# Designing a minibinder against a DUF6881 domain-containing protein

The target is a bacterial DUF6881 domain-containing protein.

Target sequence: MKCEWLHDDENDPILIYSEMDDERYEVRKIEFYRDGRYGYAYEAVEVGGSGLGEVPVPTIEEIAEDEFGHFVPMKISKEDFEKVWKGIVPE

Starting binder sequence: SEEERKKLLKEFKKEMKELVERYKEKANKEGVSQELAEEFGKEFYEIVQKFKEKGLEKKGVLIFLYKIQYVLRKLERKVDKEAYDRFIKKVIQ

The two are predicted to dock like this:
Amino acid sequence: MKCEWLHDDENDPILIYSEMDDERYEVRKIEFYRDGRYGYAYEAVEVGGSGLGEVPVPTIEEIAEDEFGHFVPMKISKEDFEKVWKGIVPE
Amino acid sequence: SEEERKKLLKEFKKEMKELVERYKEKANKEGVSQELAEEFGKEFYEIVQKFKEKGLEKKGVLIFLYKIQYVLRKLERKVDKEAYDRFIKKVIQ
């Protein structure tokens, strides 16, 4: 899942990539910030202040339907996620 | 009924939005402290329990937790991990 988050805080991500398992728990995550900083997380690895969520990620429809915050989620292919991941994460 | 579930969720979100706004205002003026994090966690938990007793579904709580995950991340940094994990477990229970 690729999620844009529209806000004005320089200390929060503006673009979030999440890979989830069949139960919708995050297994890999990438976060991009307004100034070009990034973070990522997988397993016990946490870089740039990122971390995996402890609860299931809601569906794209659930995130988009709720008006709280300005989250704009979309489904992406595993290939699209992998391209972004390989561009920033060693290995 | 569906209408009652929608009304309950709307009320939950209203109270939670007000809580988050108060938290953000205090955090902007004073910074995020351990005391602010604990106060937020207590009030958040109380609202969740209140609405669960009225019949709020767990799904409504999970959606809101996703929407405030970056607020929660800042709070997690101010308390120990065990206290944070217990809080999350109680909230989603």

All structures here, and all verdicts on whether a mutation strengthens, weakens or preserves binding, are computed rather than measured.

## Helix 1 and the target's D66–F68 loop

Trial 1. The binder's K14, in helix 1, has no stable contact with the target. True or false: with K14Q, the binder binds less well than the starting design?

Prediction: False; it binds about as well. Q14 makes no lasting contact either, which probably explains why losing the charge matters little. The starting design remains the incumbent, the best so far.

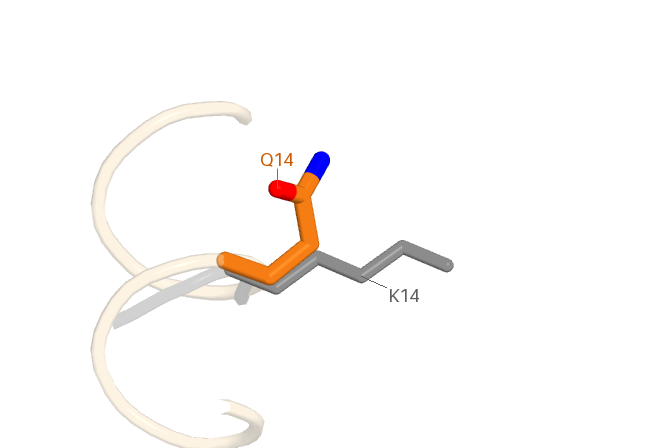
Close-up of binder mutation K14Q, with the old side chain gray and the new one orange; target residues, otherwise blue, are too distant to appear. Each close-up shows one of several predicted models, with close polar atoms joined by dashes; the description keeps to bonds found in a majority of the models.

Trial 2. The binder's K17, in helix 1, rests against target F68. Its K67, in helix 3, touches target I63, D66, F68 and F71, hydrogen-bonding to the backbone of all but F71. Does K17Y together with K67M improve, impair or maintain binding?

Prediction: It likely improves binding, and both mutations enter the incumbent. Y17 lies against target D66 and F68 and hydrogen-bonds to D66. M67 gives up the backbone bonds and F68 but stays against I63, D66 and F71. Elsewhere, binder L65 reaches target V55 and binder K74 pairs with target D9, while binder F64 leaves target F68 and binder Y66 leaves target M1 and F71. Methionine may suit this largely nonpolar patch, but the trial cannot divide the credit.

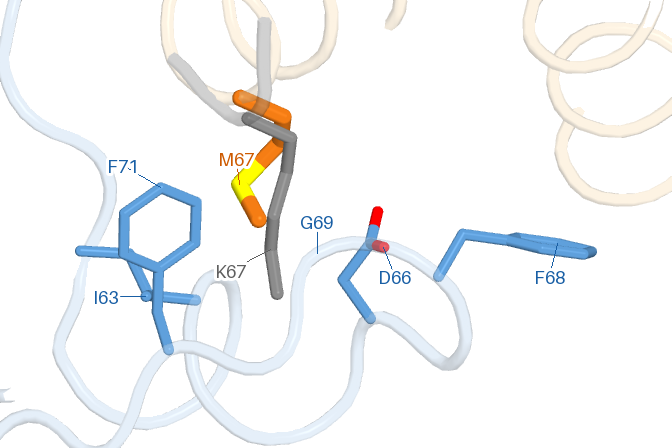
Binder mutation K67M beside target I63, D66, F68 and F71.

Trial 3. The binder's Y17 touches target F68 and hydrogen-bonds to D66. Is the reversal Y17K good or bad for binding?

Prediction: Bad; the incumbent stays. K17 keeps F68 but loses D66, and the binder's contacts from L65 and K74 to target V55 and D9 lapse. Because M67 is still present, tyrosine appears to contribute in its own right.

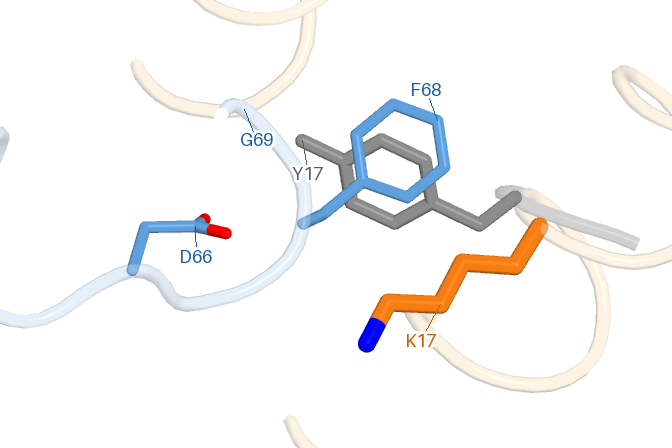
Binder mutation Y17K beside target D66, F68 and G69.

## The D66 loop and the polar surface around target E31 and D12

Trial 4. In helix 3, binder R73 forms a salt bridge with target E31, hydrogen-bonds to the G49 backbone, touches S50 and sits near the positive K29. Binder Y17 engages target D66 and F68. Is Y17F with R73K likely to be harmful?

Prediction: Yes, very harmful. F17, lacking the hydroxyl, keeps only F68. K73 retains E31 and G49 but loses S50, and binder R77 loses its bond to target G49. Either mutation could be responsible, and neither is kept.

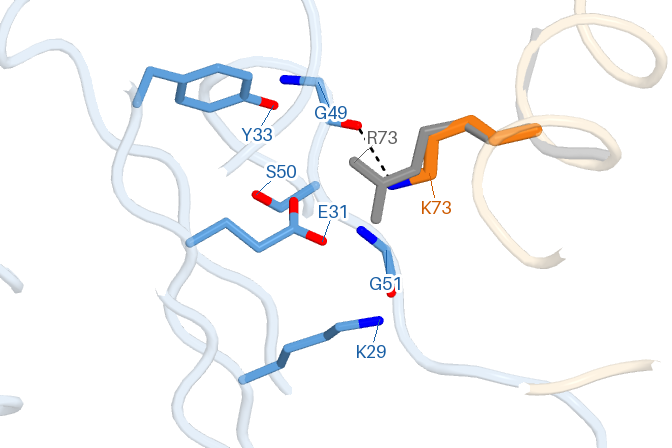
Binder mutation R73K beside target K29, E31, G49 and S50.

Trial 5. Could you say whether Y17L, replacing the binder tyrosine that meets target D66 and F68, is favourable?

Prediction: No, it is unfavourable. L17 touches only F68 and has no side-chain group to hydrogen-bond with D66. Nonpolar contact alone seems unable to replace tyrosine, which stays.

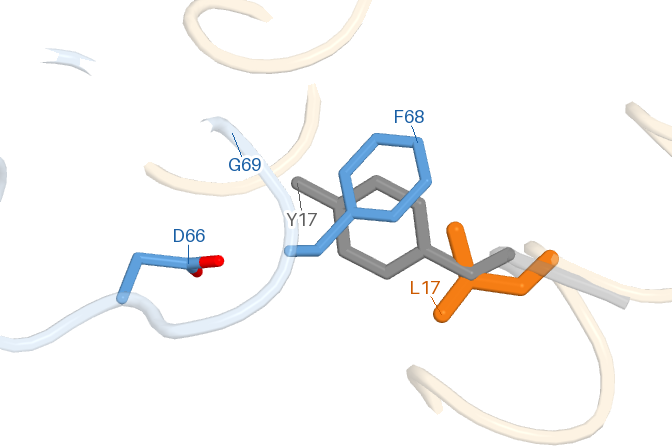
Binder mutation Y17L beside target D66, F68 and G69.

Trial 6. Binder R73 makes polar bonds to target E31 and G49. True or false: with R73F, the binder falls short of the incumbent?

Prediction: True; it binds far less well. F73 touches only target G51, and binder R77 also releases G49. New salt bridges from binder K24 to target D9 and D12 do not compensate. The ring probably fails here because it offers neither charge nor hydrogen-bond donors.

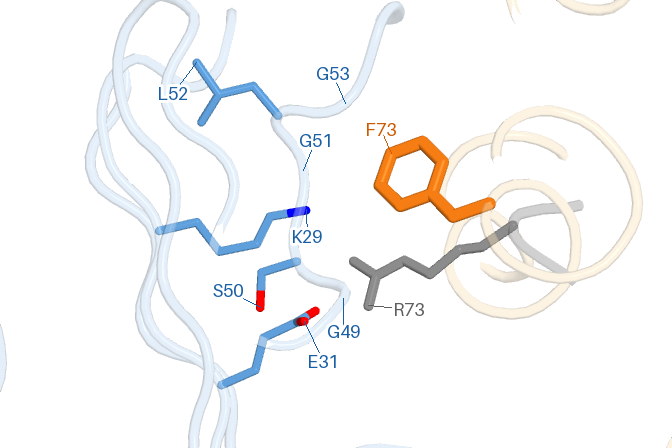
Binder mutation R73F beside target E31, G49, S50 and G51.

Trial 7. Binder K74, in helix 3, forms salt bridges with target loop residues D9 and D12. Would you estimate that K74H improves, impairs or maintains binding?

Prediction: It likely maintains binding, and the incumbent keeps K74. H74 leans against target N11 and hydrogen-bonds to D12, which may offset the lost salt bridges.

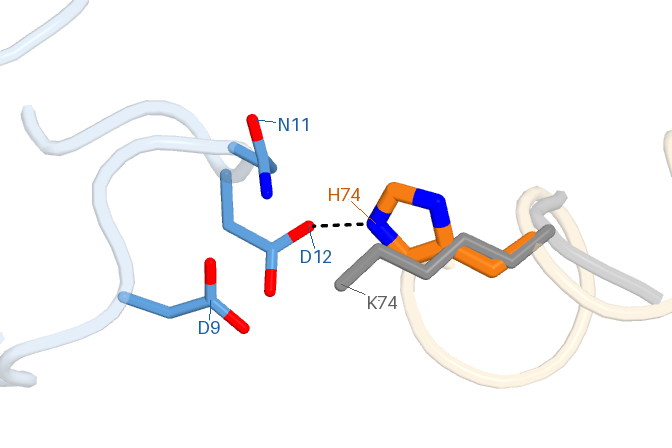
Binder mutation K74H beside target D9, N11 and D12.

Trial 8. Binder Y17 sits against target D66 and F68, hydrogen-bonding to the former. Good or bad for binding: Y17W?

Prediction: Bad. W17 preserves those interactions and even reaches target G69 and F71, but binder K13 loses its salt bridge to D66. The larger ring may cost its neighbour more than it gains, and Y17 stays.

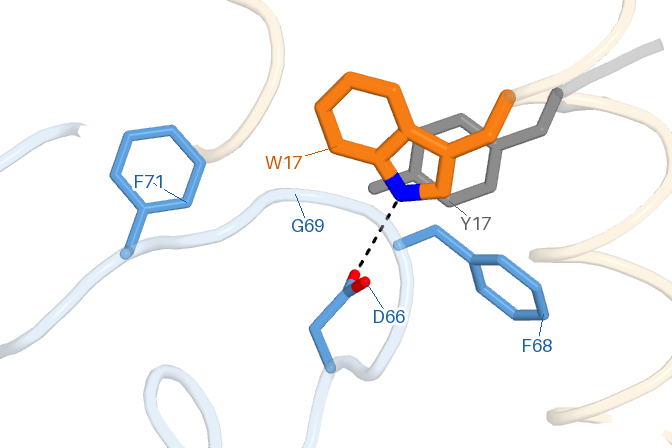
Binder mutation Y17W beside target D66, F68, G69 and F71.

## Helix 3 along the target's G49–P58 stretch and I63

Trial 9. In helix 3, binder L62 touches target V55, while binder Y66 nestles against target V57, P58 and I63. Is L62Y with Y66I likely to harm binding?

Prediction: Yes, severely. No reliable bound arrangement emerges, so there are no new contacts to interpret. Crowding at position 62 or loss of the broad ring at 66 could be the cause, and both mutations are dropped.

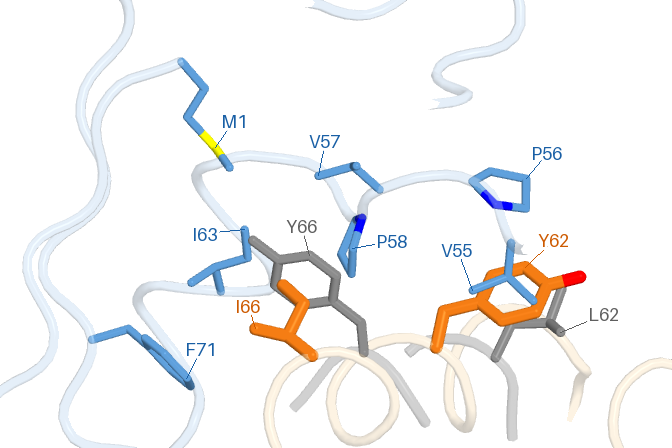
Binder mutations L62Y and Y66I beside target V55, V57, P58 and I63.

Trial 10. Binder R73 links target E31 and the G49 backbone. May I ask whether R73N is a favourable change?

Prediction: No, it is strongly unfavourable, and the binder cannot be placed with confidence. Asparagine is polar, but probably too short to span these partners, and it has no charge to pair with E31.

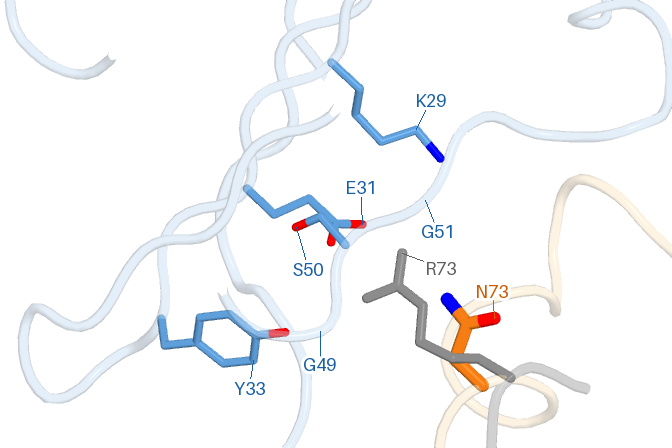
Binder mutation R73N beside target K29, E31, G49 and S50.

Trial 11. Binder L62 contacts target V55, and binder I88, in helix 4, only grazes target E54. True or false: L62M with I88N binds less well than the incumbent?

Prediction: True, by a wide margin. The binding geometry becomes uncertain, so contacts cannot explain the result. A polar residue at 88 might disturb the binder's own packing, but neither mutation was tried alone.

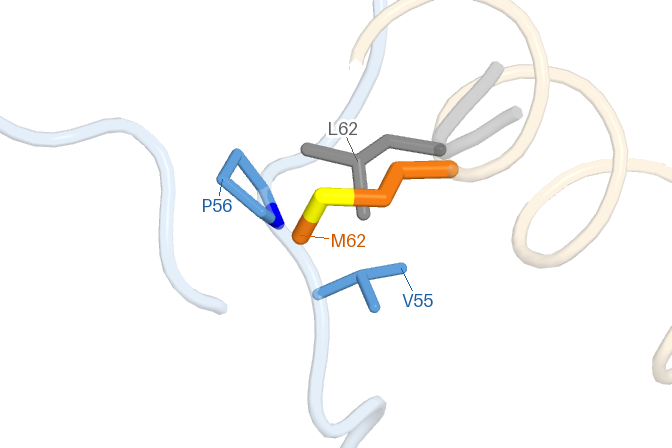
Binder mutation L62M beside target V55 and P56.

Trial 12. Binder R73 and R77, a helical turn apart, both hydrogen-bond to the target's G49 backbone, and R73 also pairs with E31. Does R73L with R77S improve, impair or maintain binding?

Prediction: It likely impairs binding greatly, leaving no dependable model of the complex. Leucine cannot make arginine's polar bonds, and serine may not reach G49. This fits the other losses at 73, though the share due to R77S is unknown. Both arginines stay.

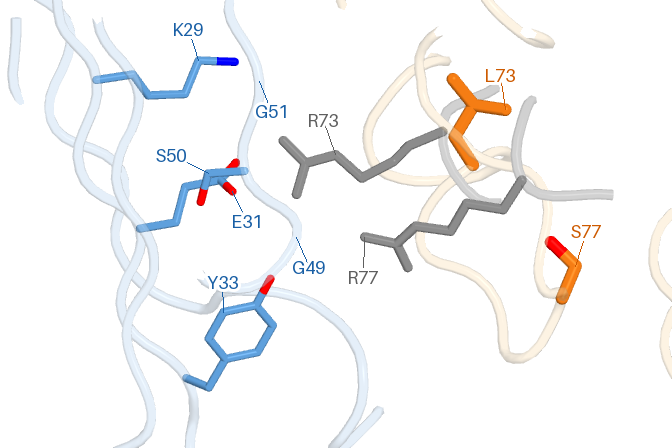
Binder mutations R73L and R77S beside target E31, G49 and S50.

Trial 13. Binder M67 fits against target I63, D66 and F71. Is M67I good or bad for binding?

Prediction: Very bad. I67 keeps D66 and F71 but loses target I63, while binder L65 leaves target V55 and binder K74 leaves target D9. A shorter, branched side chain probably lacks methionine's flexible reach, and the incumbent stands.

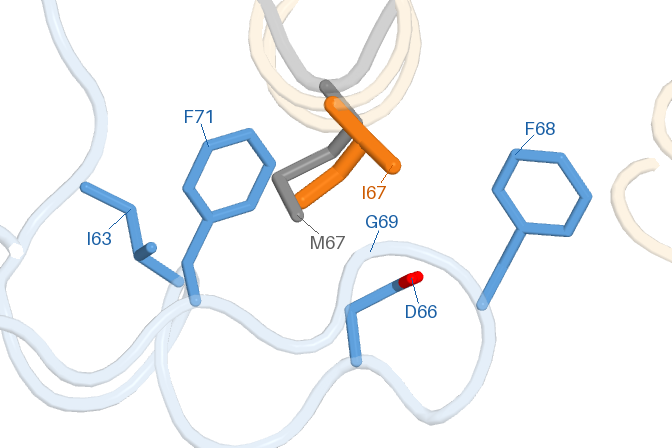
Binder mutation M67I beside target I63, D66 and F71.

Trial 14. Binder L62 rests on V55 in a target loop. Is L62E likely to be harmful?

Prediction: No, it is likely beneficial, and it joins Y17 and M67 in the incumbent. The binder's new E62 keeps target V55 and adds P56. Its methylene groups may lie along the loop while its charge stays in water. No salt bridge appears, so the contacts explain the gain only in part.

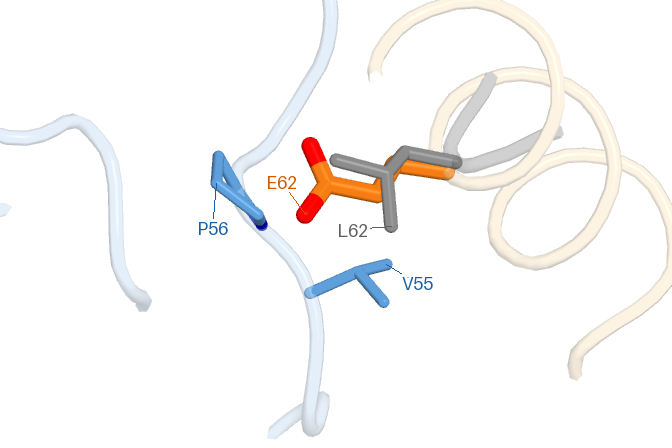
Binder mutation L62E beside target V55 and P56.

## Helices 1 and 2 and the patch at target I63

Trial 15. Binder L8 and V20, in helix 1, make no persistent target contact. Could you say whether L8I with V20I is favourable?

Prediction: No, it is unfavourable and is not kept. Neither isoleucine engages the target, so contacts offer no explanation. A change in the binder's internal packing is possible.

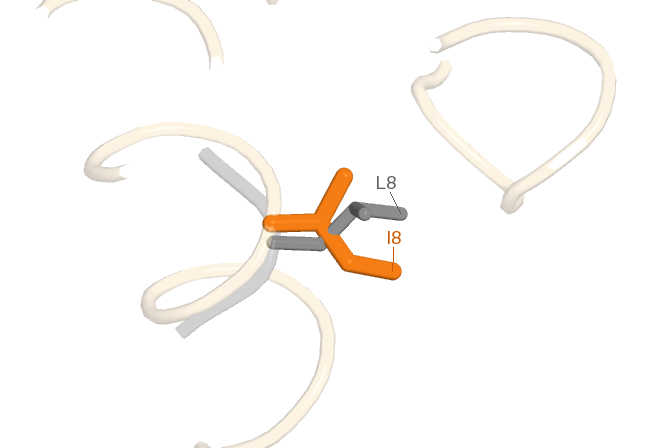
Binder mutation L8I, with no target residue near enough to draw.

Trial 16. Binder F40, in helix 2, has no stable target contact, while binder M67 meets target I63, D66 and F71. True or false: F40L with M67L binds less well than the incumbent?

Prediction: True; it binds less well. L40 makes no lasting contact, and L67, like isoleucine, keeps D66 and F71 but loses target I63. Reach may again matter, though F40L could also contribute.

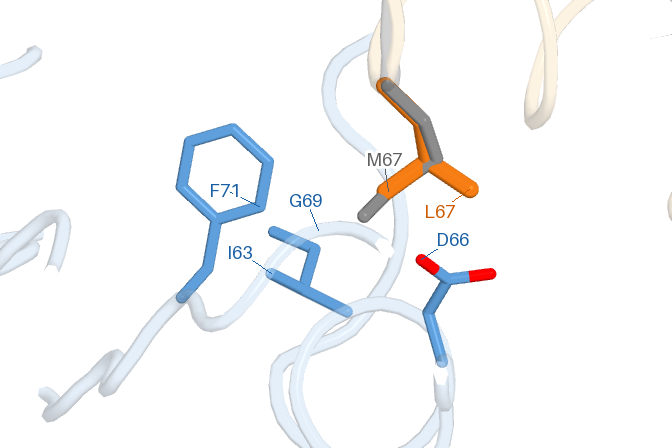
Binder mutation M67L beside target I63, D66 and F71.

## The whole interface

The best design comes from trial 14, carries K17Y, L62E and K67M, and is predicted to bind far better than the start, with a confidently modelled interface.

Final sequence: SEEERKKLLKEFKKEMYELVERYKEKANKEGVSQELAEEFGKEFYEIVQKFKEKGLEKKGVEIFLYMIQYVLRKLERKVDKEAYDRFIKKVIQ

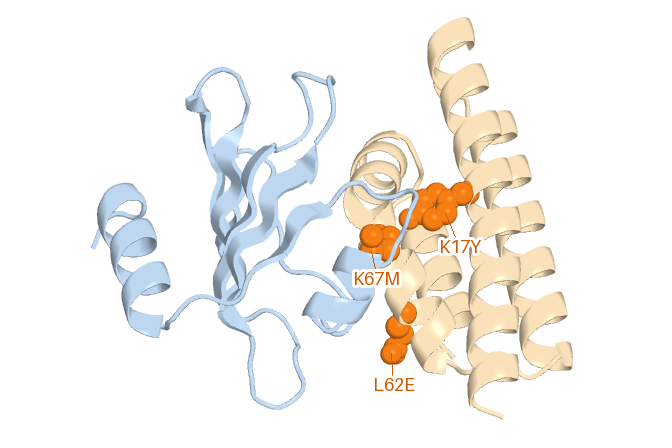
The final complex, with the target pale blue, the binder pale orange and the side chains that differ from the start as orange spheres.

What does this target want from a binder? The predictions favour an interface carried by helix 3 and supported by helix 1. On the binder, they favour arginine at 73 to join target E31 and G49, flexible methionine at 67 to reach target I63, and tyrosine at 17 to engage target D66 and F68 while sparing binder K13's salt bridge. At 62 they prefer glutamate to leucine, and at 74 they accept lysine or histidine. Binder Y66 and Y70 supply aromatic contacts and R77 a backbone hydrogen bond, though none was varied alone.

The predictions argue against uncharged replacements at 73, branched side chains at 67, and lysine, leucine or tryptophan at 17. They also caution against assuming that conservative mutations outside the interface are harmless.